# Side-chain replacements in a minibinder against the FAD-binding domain of nitrate reductase

## The starting design

The starting design was an 80-residue helical minibinder, modelled against the FAD-binding FR-type domain of NADPH nitrate reductase from Aspergillus niger.

Target sequence: KSWTKATLVKRTDVSWDTRIFTFQLQHDKQTLGLPIGQHLMIKVADPTSKEAIIRSYTPISDTNQEGTMDLLVKIYFDTPTVKGGKMTMALEKLALGSEIDCKGPTGRFEYL

Starting binder sequence: MSEFGKEFKKILNSKLSAEEIAKKQIKLFRKDLAKEPYIVAEFATKLLEKKLKRAGKDKKKIKQLMRQIYSIYHNLEYVR

Backbone model:
């Protein structure tokens, strides 16, 4: 599997700290093809250091949704005394139209 | 593993019907919401209910959806 580009096209603020980020995939008929129980890796550049931040997410959108995918994310904000989440702060600062990298499916058989 | 996660797994692996499993999982999510005034838990509960309507009575699909929903909830709690 290789990294492919996805573009932030919509952000829905479901609460003060929770977002749905909608990313446009490279083709309008493209689906994620994720088997249930697997996840997608996303790579976002840290807005300050430019280092890659990589985390795994299970999208909330259906695996057969065409053209876009939806990620539900709780933002862990910086405070004056505590640094927030690296990935979630990077996503919070991401402008509409920005690209990220994604790769998948990945995953392991996990017991709940 | 959190107490939520332990109870979730216990219900998922029970001998109950698919419908009874779904009802217990919704109740568990709502109990978690009552402890945490997060819109996230409320949203996850609504997402669970929507996906269960689409799964119908298929126990395998319901179990797969429960694992997916738990993974999404885990993302919210632990991915920073």
């Amino acid at each position: 599997k290789s990294w492919t580009k996805a573009t932030l096209v919509k952000r829905t603020d479901v609460s003060w700290d929770t977002r749905i980020f909608t990313f446009q995939l490279q083709h309008d008929k493209q689906t994620l093809g994720l088997p249930i129980g697997q996840h997608l890796m996303i790579k976002v550049a840290d807005p300050t250091s430019k280092e890659a931040i990589i985390r795994s997410y299970t999208p909330i959108s259906d695996t057969n949704q065409e053209g876009t995918m939806d990620l539900l994310v709780k933002i862990y904000f910086d405070t004056p005394t505590v640094k927030g989440g690296k990935m979630t702060m990077a996503l919070e600062k991401l402008a509409l139209g920005s690209e990220i990298d994604c790769k998948g499916p990945t995953g392991r058989f996990e017991y709940l | 593993m959190s107490e939520f996660g332990k109870e979730f797994k216990k219900i998922l692996n029970s001998k109950l019907s698919a419908e009874e499993i779904a009802k217990k999982q919704i109740k568990l999510f709502r109990k978690d919401l009552a402890k945490e005034p997060y819109i996230v838990a409320e949203f996850a509960t609504k997402l669970l209910e929507k996906k269960l309507k689409r799964a119908g009575k298929d126990k395998k699909k319901i179990k797969q959806l429960m694992r997916q929903i738990y993974s999404i909830y885990h993302n919210l709690e632990y991915v920073r």

All structures and binding outcomes here were computed, and none was checked by experiment.

Binder helices 3 and 4 formed most of the interface. On helix 3, F43 lay against target V14, I20 and L72, L47 met target I60, and K51 and R54 formed salt bridges with target D62. Helix 4 ran from target I36 past T58 to the strand holding L72 to K74. The binder's last residue, R80, hydrogen-bonded to the backbone of target K86, M87 and T88, while helix 1 rested on target L112.

Each trial made one replacement in the template, meaning the best design so far, and was compared with it.

## Trial 1: L76Y

Binder L76, on helix 4, lay against target L72, V73 and K74, and its backbone hydrogen-bonded to target Y76. Tyrosine here was predicted to weaken binding. The variant could not be placed reliably, perhaps because the ring was too large for a site that accommodated leucine.

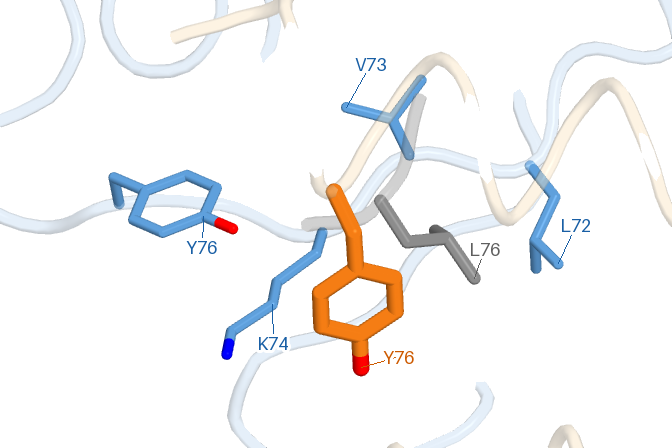
L76Y beside target L72, V73, K74 and Y76, with the old side chain gray, the new one orange and target residues blue. Here and below, any dashes link polar atoms that lie close in one sampled model; a bond that most other predictions lack is treated as absent in the text.

## Trial 2: M1R

The binder's first residue, M1, only grazed target L112. Arginine was predicted to improve binding greatly, and M1R entered the template. R1 had no lasting partner on the target, but binder F8 and L12 now met target Y111, and binder R67 reached target F109. Binder I39 and F43 lost touch with target S15 and L72, respectively, and binder S71 lost its hydrogen bond to target T58. The benefit may have come indirectly from a shift in seating, since the arginine's own contacts did not explain it.

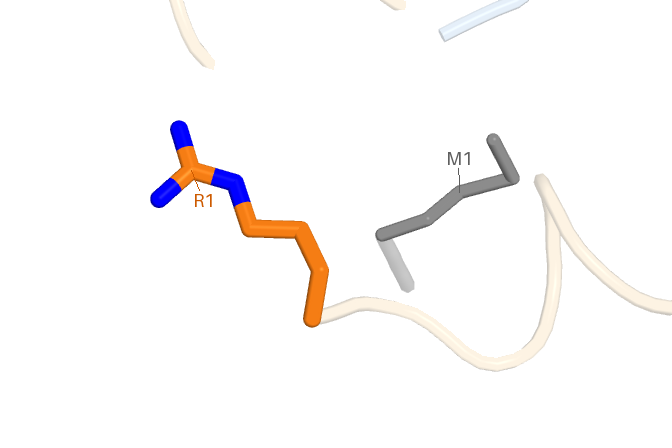
M1R, with the old binder laid onto the new pose and no target residue near enough to draw.

## Trial 3: E77K

In the template, E77 on helix 4 formed a salt bridge with target K74 and a backbone hydrogen bond to target Y76. Reversing its charge was predicted to impair binding. The backbone bond survived, but the salt bridge did not, and placing lysine near lysine probably added repulsion. Elsewhere, binder R1 and I39 gained contacts while V40 and Q68 lost some.

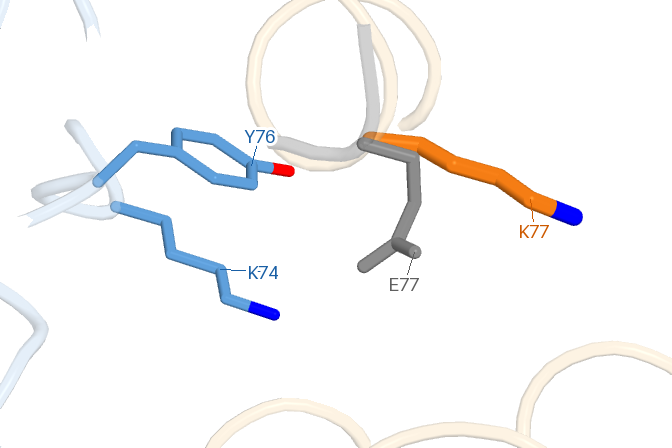
E77K with target K74 and Y76.

## Trial 4: P37D

Binder P37, in the loop before helix 3, brushed target S15, W16 and D17. Aspartate was predicted to strengthen binding and was carried forward. D37 hydrogen-bonded to target S15, which a proline side chain cannot do. That bond apparently outweighed both the like charge of nearby target D17 and the loss of binder F8's contact with target Y111.

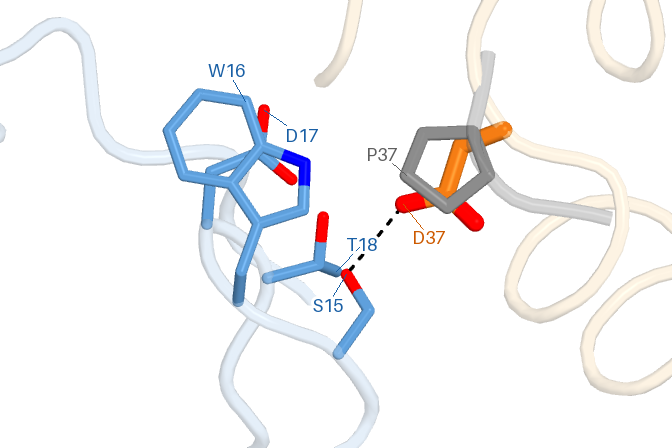
P37D with target S15, W16, D17 and T18.

## Trial 5: Q68H

Binder Q68, on helix 4, hydrogen-bonded to the backbone of target P59. With histidine, binding was predicted to weaken sharply. H68 leaned on target T58 instead, and binder S71 regained its bond to that residue. However, binder E36 lost a salt bridge to target K74, and binder D37 and K51 lost hydrogen bonds to target S15 and I60. The shorter, stiffer ring probably could not reproduce glutamine's reach.

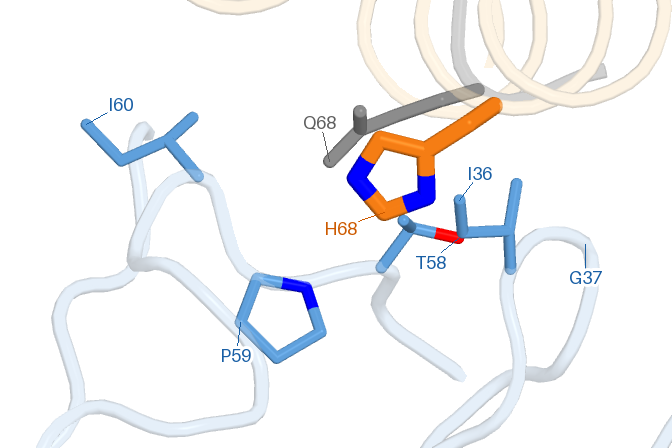
Q68H with target I36, G37, T58, P59 and I60.

## Trial 6: K51A

From helix 3, binder K51 hydrogen-bonded to the backbone of target I60 and paired with target D62. Trimming it to alanine was predicted to impair binding severely. A51 held on to neither, and the salt bridge between binder E77 and target K74 also disappeared. This target loop seemed to need a long, positively charged partner.

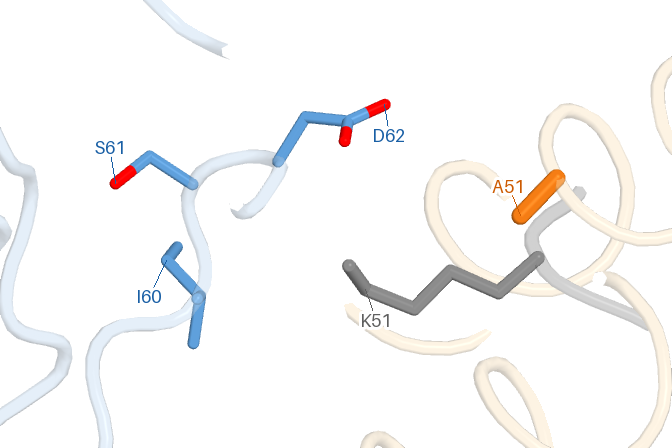
K51A with target I60, S61 and D62.

## Trial 7: K51E

The same binder lysine, partner to target I60 and D62, was changed to glutamate. This too was predicted to weaken binding greatly. E51 put a negative charge beside target D62, and binder Q68 and E77 lost polar links, although binder I72 gained contact with target T58. Together with alanine, this suggested that the lysine's charged amino group was what mattered.

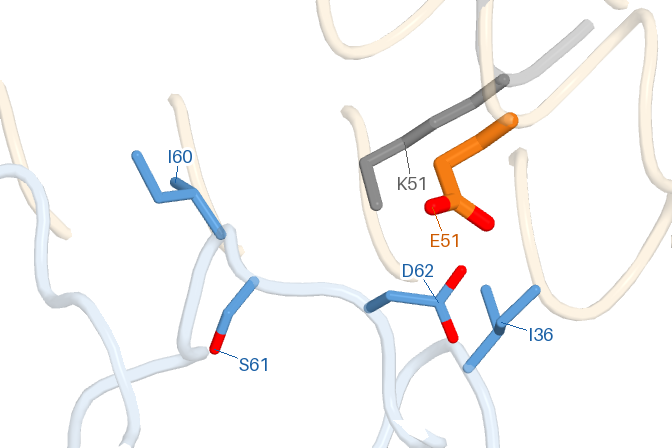
K51E with target I36, I60, S61 and D62.

## Trial 8: L65N

Binder L65, on helix 4, had no persistent contact with the target. Asparagine was predicted to impair binding heavily. N65 only skimmed target I36, so the contacts left the result unexplained. One possibility was that leucine supported the binder's own helical packing, a role poorly suited to a small polar residue.

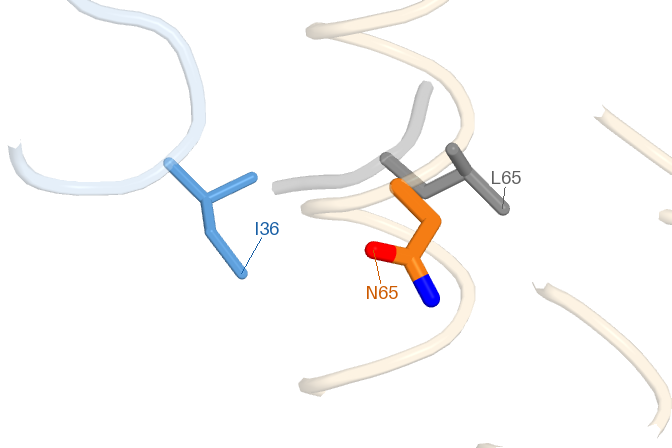
L65N with target I36.

## Trial 9: N75E

Binder N75, on helix 4, hydrogen-bonded to the backbone of target S56 and T58 and rested against target Y57. Glutamate was predicted to weaken binding drastically, and no dependable binding arrangement emerged. An amide both donates and accepts hydrogen bonds, whereas a carboxylate only accepts, which probably made it a poor match for this stretch of backbone.

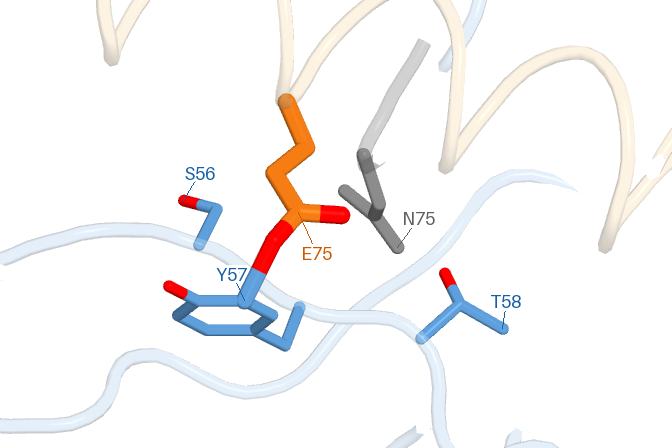
N75E with target S56, Y57 and T58.

## Trial 10: S71T

Binder S71, on helix 4, sat against target T58. Threonine, larger by a methyl group, was predicted to impair binding greatly. T71 made only glancing contact with target H39 and T58, and binder E77 lost its salt bridge to target K74. The branched side chain may have kept the helix from settling close to the target.

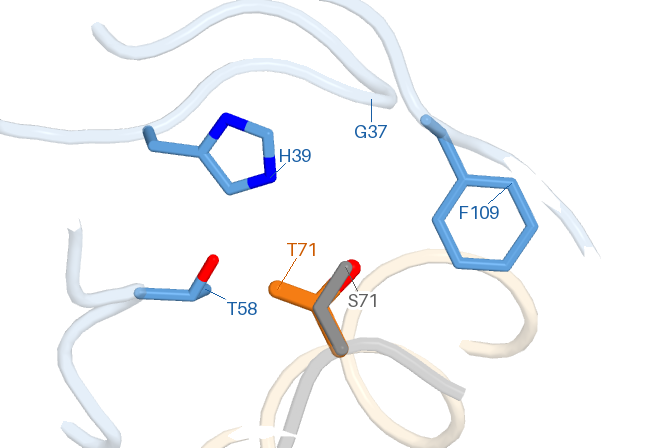
S71T with target G37, H39, T58 and F109.

## Trial 11: N75R

Arginine replaced binder N75, which had touched target Y57 and bonded to the backbone on either side of it. Binding was predicted to weaken sharply. R75 kept the contacts with target S56 and Y57 and added a hydrogen bond to target H39, while binder S71 and I72 gained contacts with target T58. However, its own bond to the T58 backbone was gone, as was binder Q68's to target P59. Both replacements at this position suggested that a compact, neutral amide fitted better than a longer, charged group.

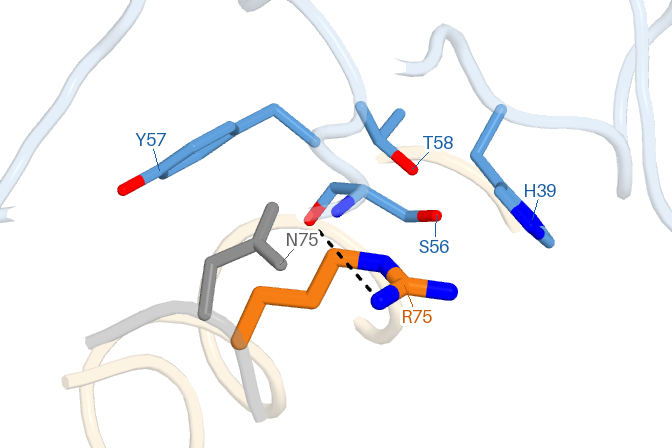
N75R with target H39, S56, Y57 and T58.

## Trial 12: V79N

V79, in the binder's tail, nestled against target R55 and Y57. The change to asparagine was predicted to impair binding severely. N79 still touched target Y57 and gained a hydrogen bond to the backbone of target S56, but left R55. The new bond probably did not repay the lost nonpolar contact and the cost of taking an amide out of water.

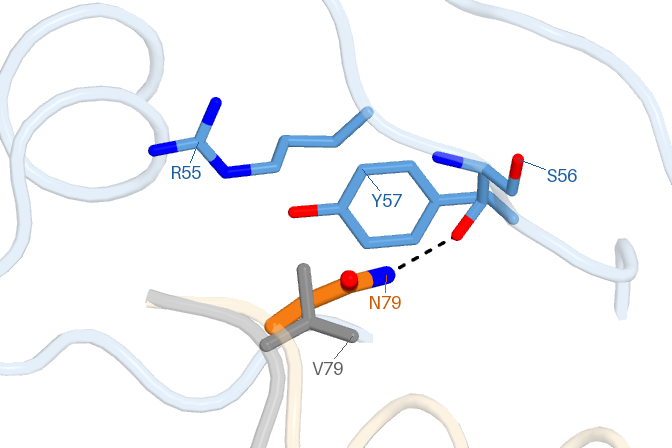
V79N with target R55, S56 and Y57.

## Trial 13: L47P

Binder L47 projected from helix 3 onto target I60. Proline was predicted to weaken binding drastically. The variant found no convincing position on the target, plausibly because proline, which lacks a backbone NH, distorted the helix that also carried F43, K51 and R54.

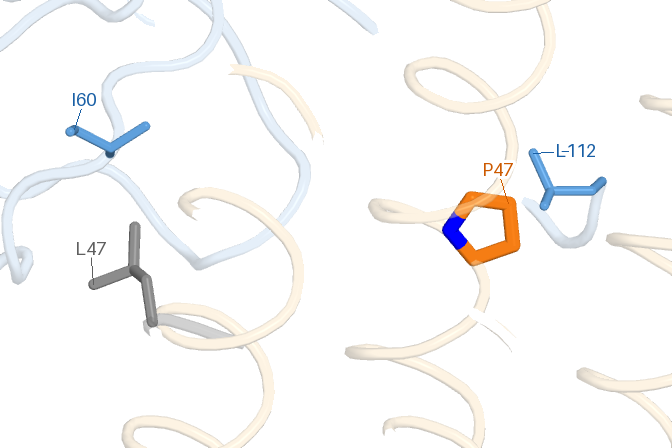
L47P, with the variant laid onto the earlier design's pose, beside target I60 and L112.

## Trial 14: R80S

Binder R80 lay against target Y76 while its backbone bonded to that of target K86, M87 and T88. Serine was predicted to impair binding greatly, and the binder's placement became uncertain. Serine could in principle make the same backbone bonds, so the long arginine side chain may have been holding the tail in position for them.

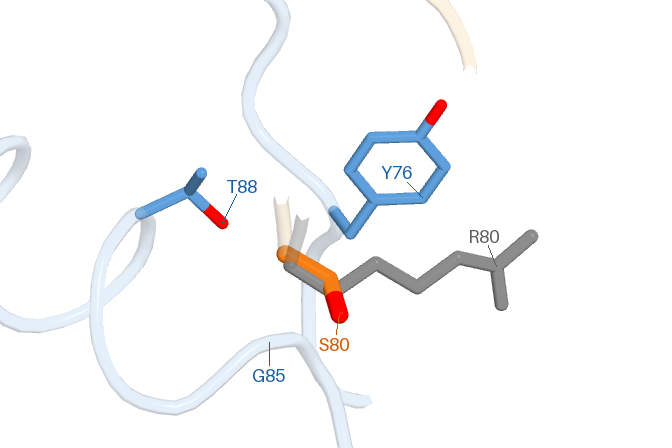
R80S with target Y76, G85 and T88.

## Trial 15: R67E

Binder R67, on helix 4, leaned on target F109. The charge reversal left predicted binding about the same, and the template kept arginine. E67 still met target F109, and binder F8 regained target Y111. The contact probably relied on the nonpolar stem that both side chains share.

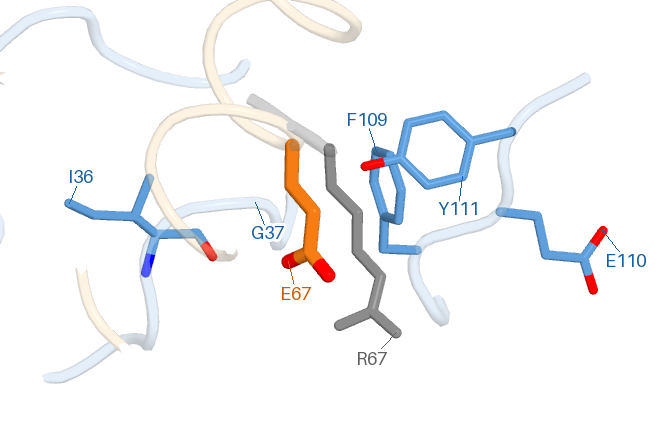
R67E with target I36, G37, F109, E110 and Y111.

## Trial 16: S71G

Glycine replaced binder S71, removing the side chain that sat against target T58. This was predicted to improve binding, and S71G joined M1R and P37D in the template. G71 only brushed target T58, but binder R67 now reached target G37 and binder F8 met target Y111, though binder E77 lost its salt bridge. Read alongside threonine, the result suggested that less bulk let helix 4 seat better, despite glycine's usual cost to helix stability.

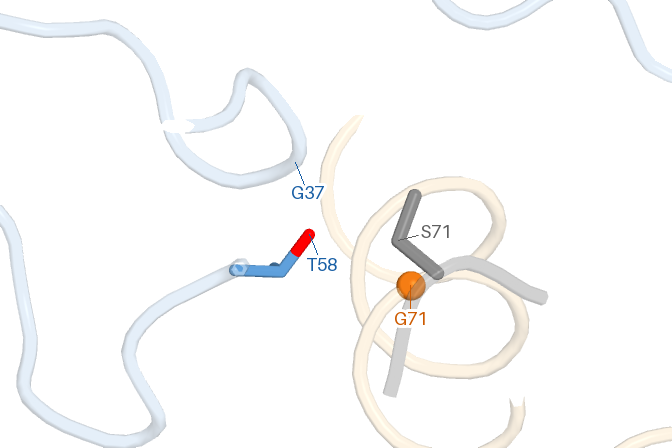
S71G with target G37 and T58.

## Trial 17: L47E

Binder L47, still against target I60, became glutamate. The replacement was predicted to weaken binding severely. E47 found no stable partner, and binder F8 and Q68 lost touch with target Y111 and I36, respectively. Unlike proline, glutamate suits a helix, so the hydrophobic contact itself appeared to matter.

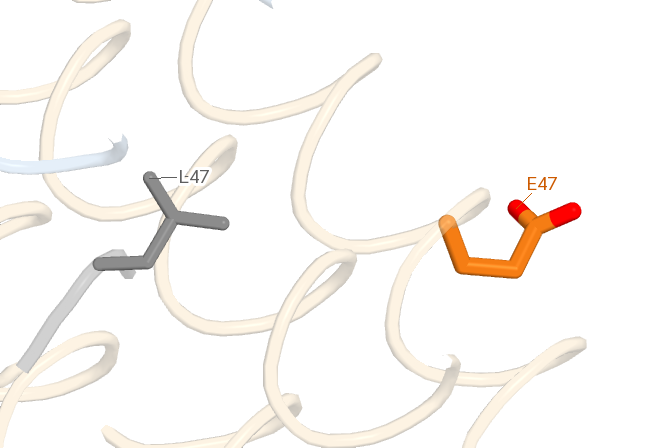
L47E, with the old binder laid onto the new pose and no target residue within drawing range.

## Trial 18: I21K

Binder I21, on helix 2, did not engage the target in any sustained way. With lysine, predicted binding was essentially unchanged, and the replacement was not kept. K21 also stayed free of the target, which probably explained the tolerance, although binder F8 lost its contact with target Y111.

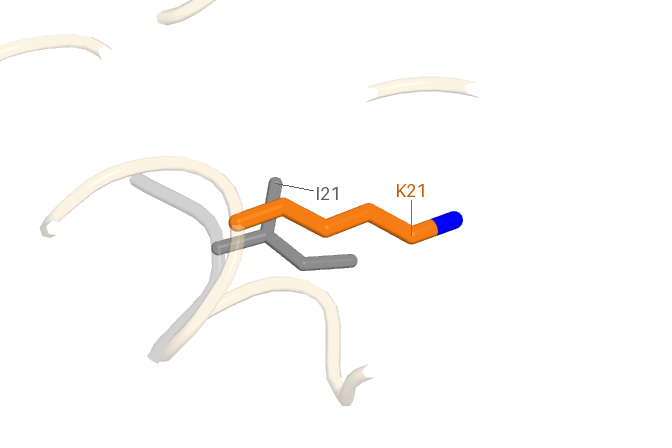
I21K, with no target residue close enough to show.

## Trial 19: M66Q

Binder M66, on helix 4, lightly touched target Y111. Glutamine was predicted to leave binding much as it was, so methionine stayed. Q66 had no regular target partner, while binder N75 gained a hydrogen bond to the backbone of target L72. Position 66 seemed peripheral to the interface.

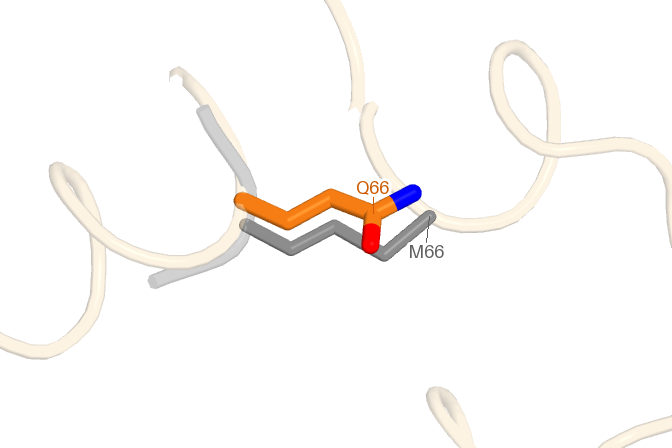
M66Q, with no target residue near enough to draw.

## The final design

The best design of the series carried M1R, P37D and S71G. Together these replacements were predicted to strengthen binding greatly over the start, and the interface was modelled with confidence.

Final binder sequence: RSEFGKEFKKILNSKLSAEEIAKKQIKLFRKDLAKEDYIVAEFATKLLEKKLKRAGKDKKKIKQLMRQIYGIYHNLEYVR

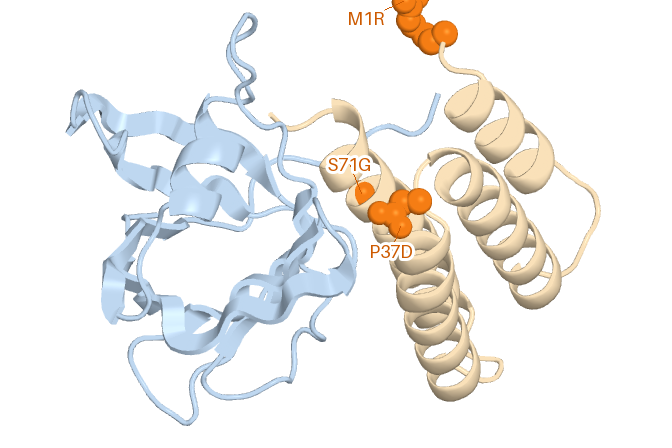
The whole final complex, with the target pale blue, the binder pale orange and the side chains that differ from the start as orange spheres.

## What the predictions favored

The predictions favored aliphatic side chains at binder L47 against target I60, at binder L76 against target L72 to K74, and at binder V79 against target R55 and Y57. Binder F43 added contact with target V14 and I20 but was never varied.

The favored polar groups largely addressed the target's backbone. Binder Q68 offered an amide to target P59, and binder N75 offered one to target T58. Binder K51 linked the backbone of target I60 with the charge of target D62, and binder R80 lay on target Y76 with its own backbone against target K86 to T88. Glycine did best at binder position 71, opposite target T58. Aspartate was preferred at binder position 37, beside target S15, and arginine at position 1, for reasons that remained unclear.

Binder positions 21, 66 and 67 tolerated the replacements tried. The predictions disfavored added bulk at 71 or 76, proline or an acid at 47, loss of the positive charge at 51, histidine at 68, longer charged residues at 75, lysine at 77, serine at 80, and asparagine at 65 or 79. At 75 and 79, a new hydrogen bond did not make up for losing the original fit.